Mutations in a minibinder against a nucleotidyltransferase family protein

Target sequence: MRDKLNFLKLFSAMNKKKVRYLVAGGVAVNLYGIERATGDIDIVVHLERHNIKKFVEVMKELGFRPKVPVKLEELASKEMREEWVREKGMKVFSLYDPQNPYFLLDVFVEEPFDFDKVYEERKSIKAGNIRIPLVPIKRLIEMKKKVGRPQDIADVYYLKKIEKEWGDE

Starting binder: MNALEFMQYVFRFVRKNYRRMTKDERDMLKVLGVMYALLYHQHERAAGRDARMPREFRREYERIAREYERYKRKVLRRIG

A model of the two together, with the target as the first chain:
């Protein structure tokens, strides 16, 4: 039986294929040390053509499907992503596993920062031999300020407190 | 124990022993807390009600909780 929740398997598969990505959103907040409810995994994938194609391959291997009625391969097309932003106001491209449709993986359709620069500053979380790259805490704070929903504002407050008390590990 | 309670339980241990733990130890414990929370959230979505927890989800909660306790004991033995 397929494991219904093993986000380590997700990260392991992406790392094995050398996909460049950064974890953001609520999971990143949690891994910085803030206990908060979270249910989805948000990631920033380097949208450079070769990298995003590798990401799509991993999604196919893991059995993920788009939440919207488009082909998964279209995520690798800059033209298609620009159309989705323009026509639908899309911020994230949601993927789900048909064997567990309650598990969402949300991928930013536009890079919210200079990916190469931010990636160099990534925070690495280690679980056994699996590394989980996080958006740096200062950048995560900036991203949440831009969105500005009540949960994002709360996250900013606690992230700033973590930054002062724990340092950026 | 619900998702938030378990994560609080884990993160309190990490904060209490922060300076005596390695980064790898802190990371592993936090990841276990997150795994539990994500599994709990998926269970809530699947069940629609908390009265019915599929056996598969319960076994995974218990597995993650056991892994946490095993790793916590390993850390405690090292730090005294």
């Amino acid at each position: 039986m397929r494991d219904k929740l093993n986000f380590l398997k997700l990260f392991s598969a992406m790392n094995k294929k050398k996909v460049r990505y950064l974890v953001a959103g609520g999971v990143a907040v949690n891994l910085y040390g803030i206990e908060r409810a979270t249910g989805d995994i948000d990631i920033v994938v380097h949208l450079e053509r070769h990298n995003i194609k590798k990401f799509v391959e991993v999604m196919k291997e893991l059995g993920f499907r788009p939440k919207v009625p488009v082909k998964l391969e279209e995520l690798a097309s800059k033209e298609m992503r620009e159309e989705w932003v323009r026509e639908k106001g899309m911020k994230v491209f949601s993927l789900y596993d048909p064997q567990n449709p309650y598990f969402l993986l949300d991928v930013f359709v536009e890079e919210p920062f200079d990916f190469d620069k931010v990636y160099e500053e990534r925070k690495s979380i280690k679980a056994g031999n699996i590394r989980i790259p996080l958006v740096p805490i200062k950048r995560l704070i900036e991203m949440k300020k831009k969105v500005g929903r009540p949960q994002d504002i709360a996250d900013v407050y606690y992230l700033k407190k973590i930054e002062k008390e724990w340092g950026d590990e | 124990m619900n998702a938030l309670e378990f994560m609080q339980y884990v993160f309190r241990f990490v904060r209490k022993n922060y300076r005596r733990m390695t980064k790898d130890e802190r990371d592993m414990l936090k990841v276990l807390g997150v795994m539990y929370a994500l599994l709990y959230h998926q269970h809530e979505r699947a069940a629609g009600r908390d009265a019915r927890m599929p056996r598969e989800f319960r076994r995974e909660y218990e597995r993650i909780a056991r892994e946490y306790e095993r790793y916590k004991r390993k850390v405690l033995r090292r730090i005294g």

All structures and outcomes here are computed predictions, and no affinity was measured.

Trial 1. K23R/R26G replaced Lys23, which hydrogen-bonded to the backbone of target Ser124, and Arg26, which formed a salt bridge with target Glu169. Under this pair, predicted binding was far worse, and the binder could not be placed reliably. Glycine may have loosened the second helix, or arginine may have fitted poorly at 23. The starting design remained the current lead.

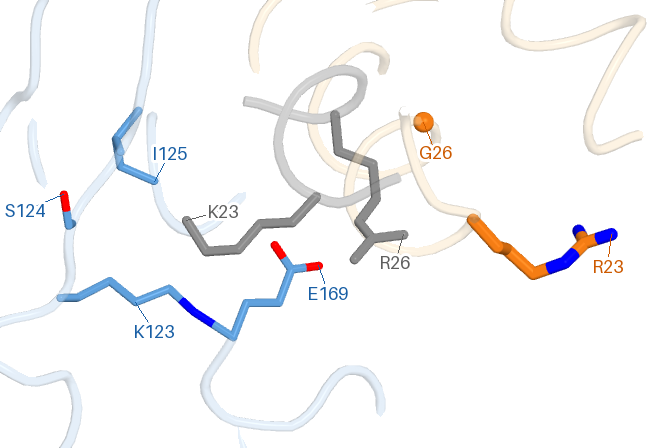
K23R/R26G laid onto the earlier pose, with old side chains gray, new ones orange, and target Lys123, Ser124, Ile125 and Glu169 blue. Each close-up shows one of several predicted models, with close polar atoms joined by dashes; a bond that most other predictions lack is treated as absent in the text.

Trial 2. R26E/E56I reversed the charge facing target Glu169 and replaced Glu56, which lay against target Lys4. With these mutations, the modelled grip was about the same, and neither was kept. Both new residues lacked lasting target contacts. The Arg26 salt bridge thus looked dispensable, and its loss alone probably did not explain trial 1.

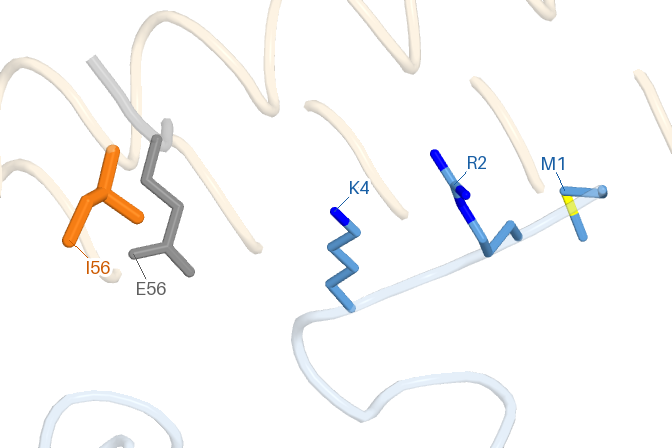
E56I with target Met1, Arg2 and Lys4.

Trial 3. Q8G removed a first-helix side chain resting on target Glu35. The variant was predicted to bind about as well as the current lead and was set aside. Glycine only grazed Glu35, suggesting that the glutamine had contributed little.

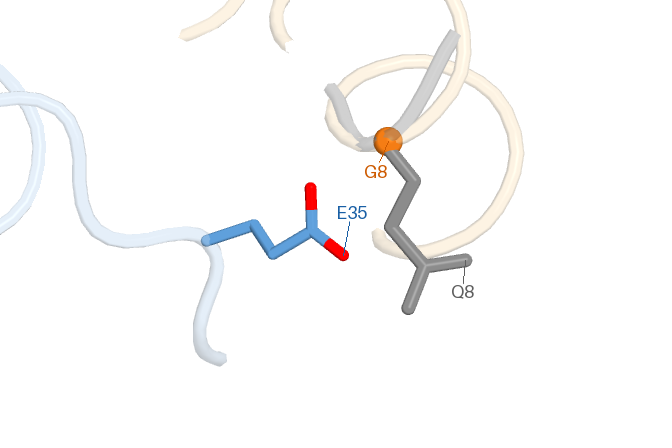
Q8G with target Glu35.

Trial 4. Y18R/H41I changed Tyr18, which lay against target Trp166 and hydrogen-bonded to Glu169, and His41, which touched target Gly39. For this binder, the computed association was favored, and it became the current lead. Arg18 stayed against Trp166 and formed a salt bridge with Glu169. Ile41 covered target Thr38 as well as Gly39, and binder Arg45 gained a hydrogen bond to the Gly39 backbone. Either charge pairing or a closer fit against that loop could have helped.

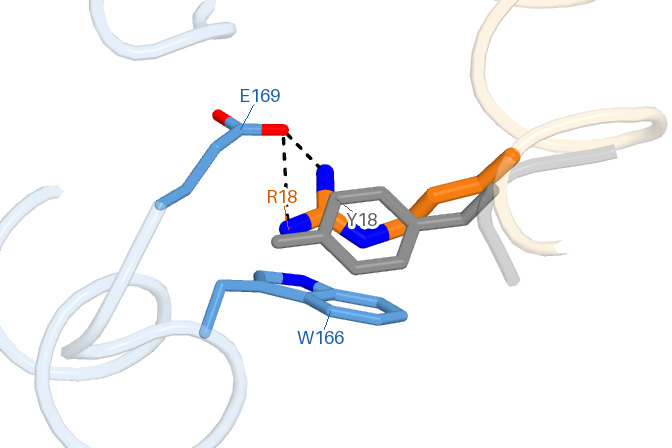
Y18R with target Trp166 and Glu169.

Trial 5. R18K/K23H/V31E altered the arginine beside target Trp166 and Glu169, the lysine bonded to target Ser124, and the valine against target Ala127. According to the prediction, binding was far worse, with no trustworthy pose, and the variant was dropped. Burying a carboxylate in a nonpolar patch was a plausible cause, although this was also the second large loss involving Lys23.

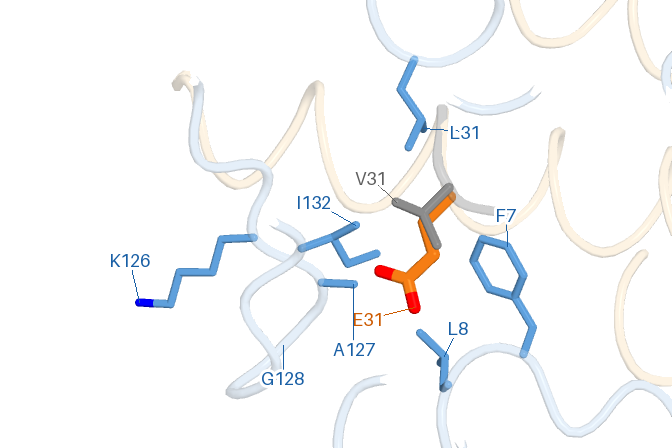
V31E laid onto the earlier pose, with target Phe7, Leu8, Leu31, Ala127 and Ile132.

Trial 6. R15M/R49Y replaced Arg15, salt-bridged to target Glu35, and loop residue Arg49, which brushed target Tyr102. Predicted binding was essentially unaffected, so the current lead stood. Met15 settled against target Trp166, perhaps offsetting the lost ion pair with nonpolar contact, while Tyr49 stayed at the fringe of Tyr102.

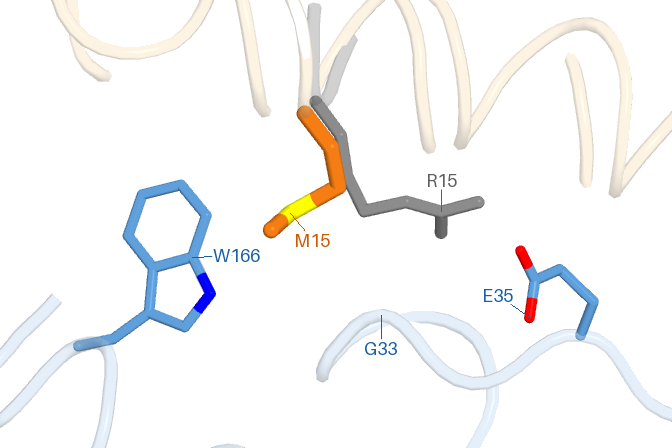
R15M with target Gly33, Glu35 and Trp166.

Trial 7. I41T put a small polar residue where isoleucine covered target Thr38 and Gly39. With threonine, the binder was expected to grip about the same, and Ile41 stayed. Thr41 still touched Gly39 and hydrogen-bonded to the Thr38 backbone, while binder Arg45 lost its bond to Gly39. Apparently this position need not be strictly hydrophobic.

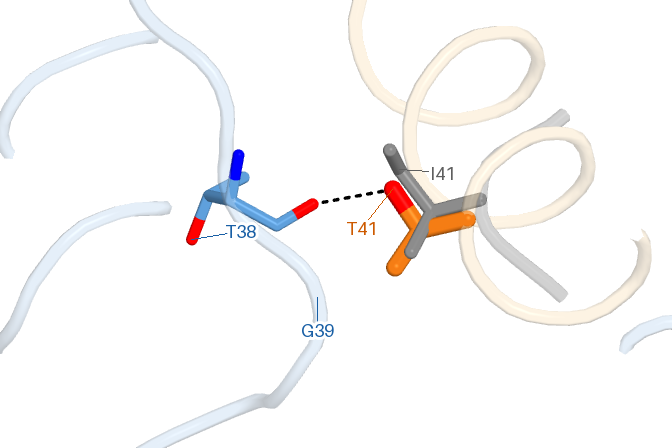
I41T with target Thr38 and Gly39.

Trial 8. L39M replaced a second-helix leucine that only just reached target Leu5. The variant was predicted to bind more avidly and became the current lead. Met39 made no consistent target contact in this model, so the contacts did not explain the gain.

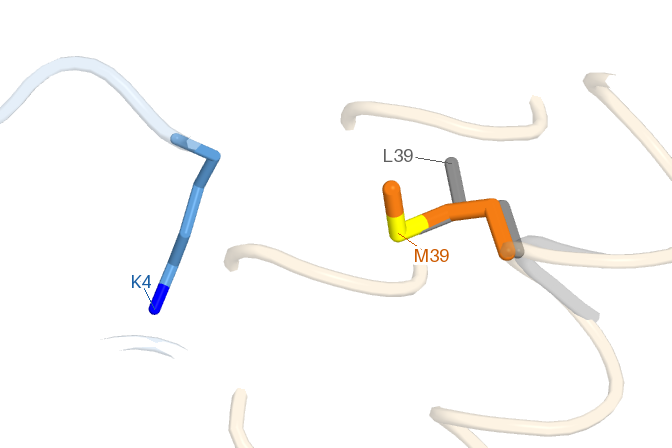
L39M with target Lys4.

Trial 9. R18V/M35F/R45M changed Arg18, beside target Trp166 and Glu169, and Met35, against target Phe7 and Leu8. It also replaced Arg45, which paired with target Asp40 and bonded to the Gly39 and Tyr102 backbones. The computed association was disfavored, and the variant was discarded. Val18 lost contact, Met45 kept only Tyr102, and Phe35 reached target Phe7, Phe11, Val27 and Ile41. Binder Asp27 and Lys30 also lost their bonds to the target backbone. The extra nonpolar contact may not have repaid the polar losses, or the ring may have shifted the helix.

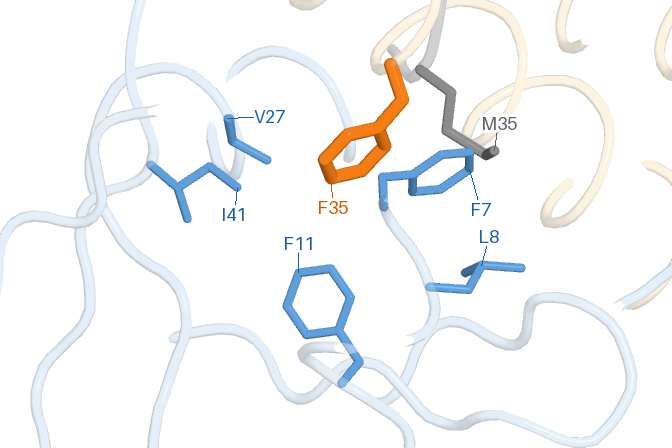
M35F with target Phe7, Leu8, Phe11, Val27 and Ile41.

Trial 10. F57N removed a third-helix ring lying against target Asn100 and Tyr102. According to the prediction, it bound no differently, and Phe57 was retained. Asn57 hydrogen-bonded to target Lys4 instead, which may have compensated for the ring.

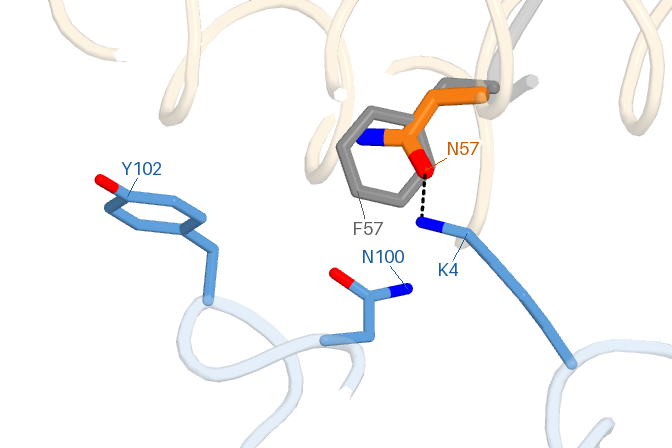
F57N with target Lys4, Asn100 and Tyr102.

Trial 11. R18Y/Q42W restored tyrosine beside target Trp166 and Glu169 and replaced Gln42, which bonded to target Asn100 and touched Tyr102 and Phe103. Under these mutations, modelled binding was about unchanged, and neither was adopted. Tyr18 kept only Trp166. Trp42 held both aromatic contacts and bonded to the target backbone at Gly39 and Tyr102. The site evidently had room for an indole, and the Arg18 salt bridge seemed replaceable.

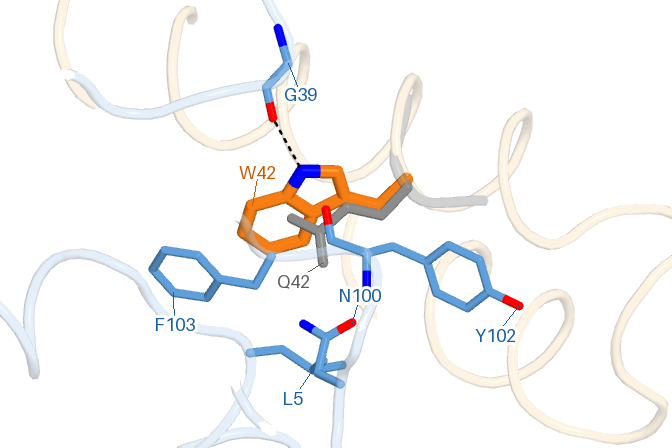
Q42W with target Leu5, Gly39, Asn100, Tyr102 and Phe103.

Trial 12. F11L/F57Y/R63E changed Phe11, against target Asn30 and the Gly33 to Glu35 loop, Phe57, against target Asn100 and Tyr102, and Arg63, which had no regular partner. With all three, the predicted grip was better, making this the current lead. Leu11 kept the loop contacts, Tyr57 touched target Lys4 and hydrogen-bonded to Asn100, and Glu63 met target Arg2. Binder Arg15 also reached target Gly33 and Trp166. The added hydroxyl, an acid near the basic N-terminus or a less bulky residue at 11 could each have contributed.

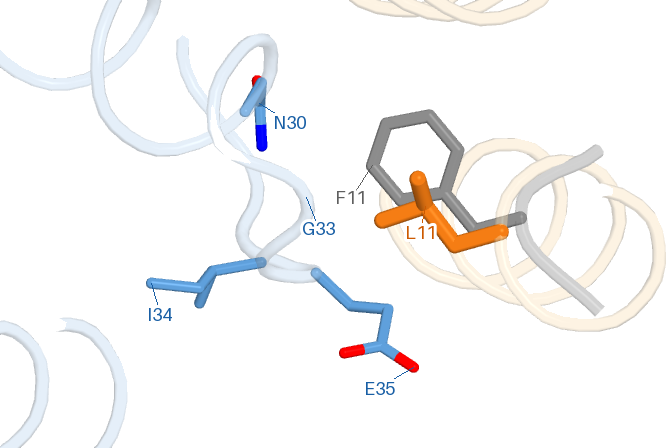
F11L with target Asn30, Gly33, Ile34 and Glu35.

Trial 13. I41N/Y57N replaced Ile41, on target Gly39, and Tyr57, at target Lys4 and Asn100. The variant was predicted to bind less avidly and was not kept. Asn41 bonded to the target Thr38 backbone, as threonine had, but Asn57 made no lasting contact, and binder Met28, Leu32 and Met35 let go of target Met1. Asparagine may have been too short to replace tyrosine here, though Asn41 could also have been responsible.

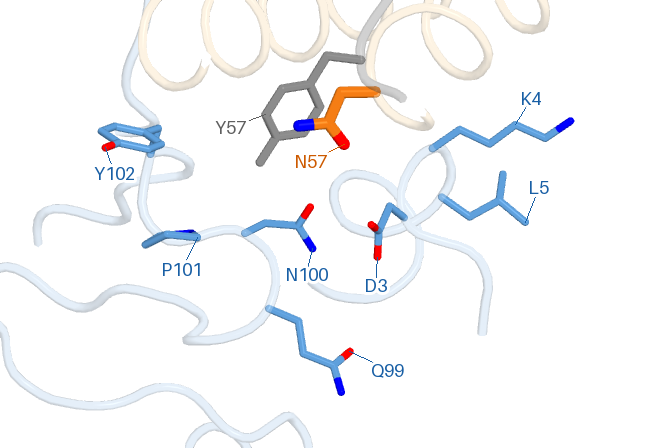
Y57N with target Lys4, Asn100 and Tyr102.

Trial 14. Y57F/E67Y removed the hydroxyl from the tyrosine bonded to target Asn100 and replaced Glu67, which skimmed target Met1. For this binder, the computed association was strongly disfavored, and the current lead stood. Phe57 shifted to target Tyr102, Tyr67 lay on Met1, and binder Asp24 lost its salt bridge with target Lys126. Earlier leads had carried Phe57, so the missing hydroxyl may not have been the whole cause. Tyr67 may have disturbed the target's N-terminus.

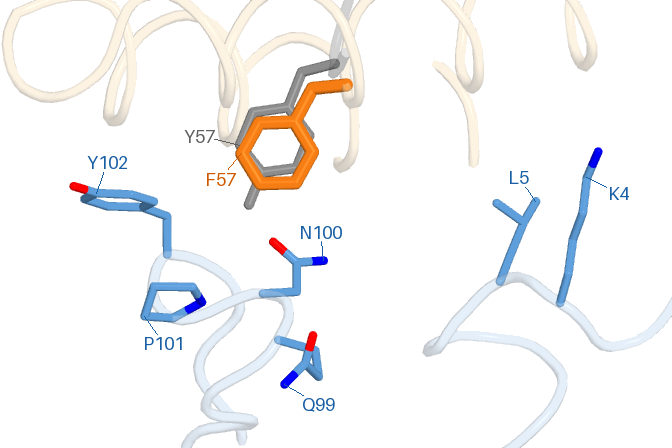
Y57F with target Lys4, Asn100 and Tyr102.

Trial 15. L11I/E56Y changed the leucine on target Gly33, Ile34 and Glu35, and Glu56, by then salt-bridged to target Lys4. According to the prediction, binding was about the same, and neither mutation was carried forward. Ile11 kept Gly33 and Glu35, while Tyr56 only brushed target Lys4 and Asn100. As in trial 2, Glu56 appeared expendable.

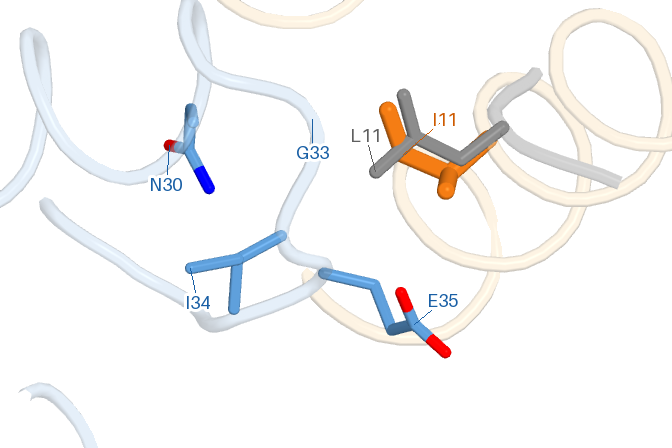
L11I with target Gly33, Ile34 and Glu35.

The best design came from trial 12 and carried F11L/Y18R/L39M/H41I/F57Y/R63E. It was predicted to bind far better than the start, with a confidently modelled interface.

Final binder: MNALEFMQYVLRFVRKNRRRMTKDERDMLKVLGVMYALMYIQHERAAGRDARMPREYRREYEEIAREYERYKRKVLRRIG

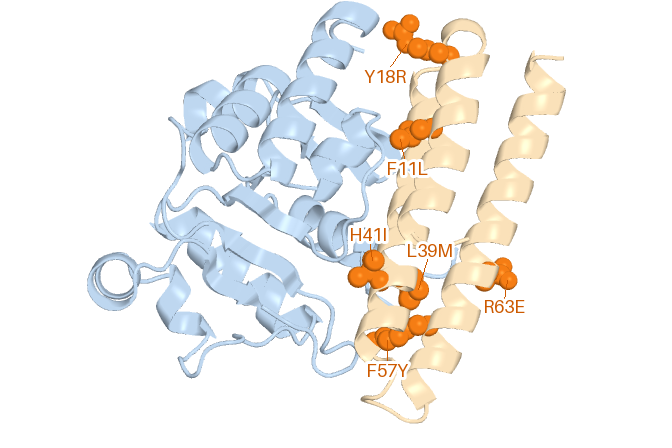
The whole final complex, with the target pale blue, the binder pale orange and side chains that differ from the start as orange spheres.

The predictions favor a second helix with a nonpolar center. Binder Val31, Val34, Met35 and Leu38 covered target Ala127, Phe7, Leu8, Val27 and Leu31, although Val34 and Leu38 were never varied. Methionine was preferred to leucine at 39 and touched target Lys4 and Leu5 in the final model. Polar anchors flanked this center: Lys23 and Asp27 bonded to the target's Ser124 to Lys126 strand, and Arg45 to target Gly39, Asp40 and Tyr102.

On the first helix, the predictions favor leucine or isoleucine at 11 against the target's Gly33 to Glu35 loop, and arginine or tyrosine at 18 against target Trp166. On the third, they favor Tyr57 reaching target Asn100, with Glu63 near target Arg2. Binder positions 8, 15, 41, 42, 49 and 56 each accepted a substitute.

The changes to avoid were seen only in combination, so they remain suspects: replacing Lys23 or Arg45, and introducing Gly26, Glu31, Val18, Phe35 or Asn41. The same caution applies to giving up Tyr57 or adding a bulky ring at 67.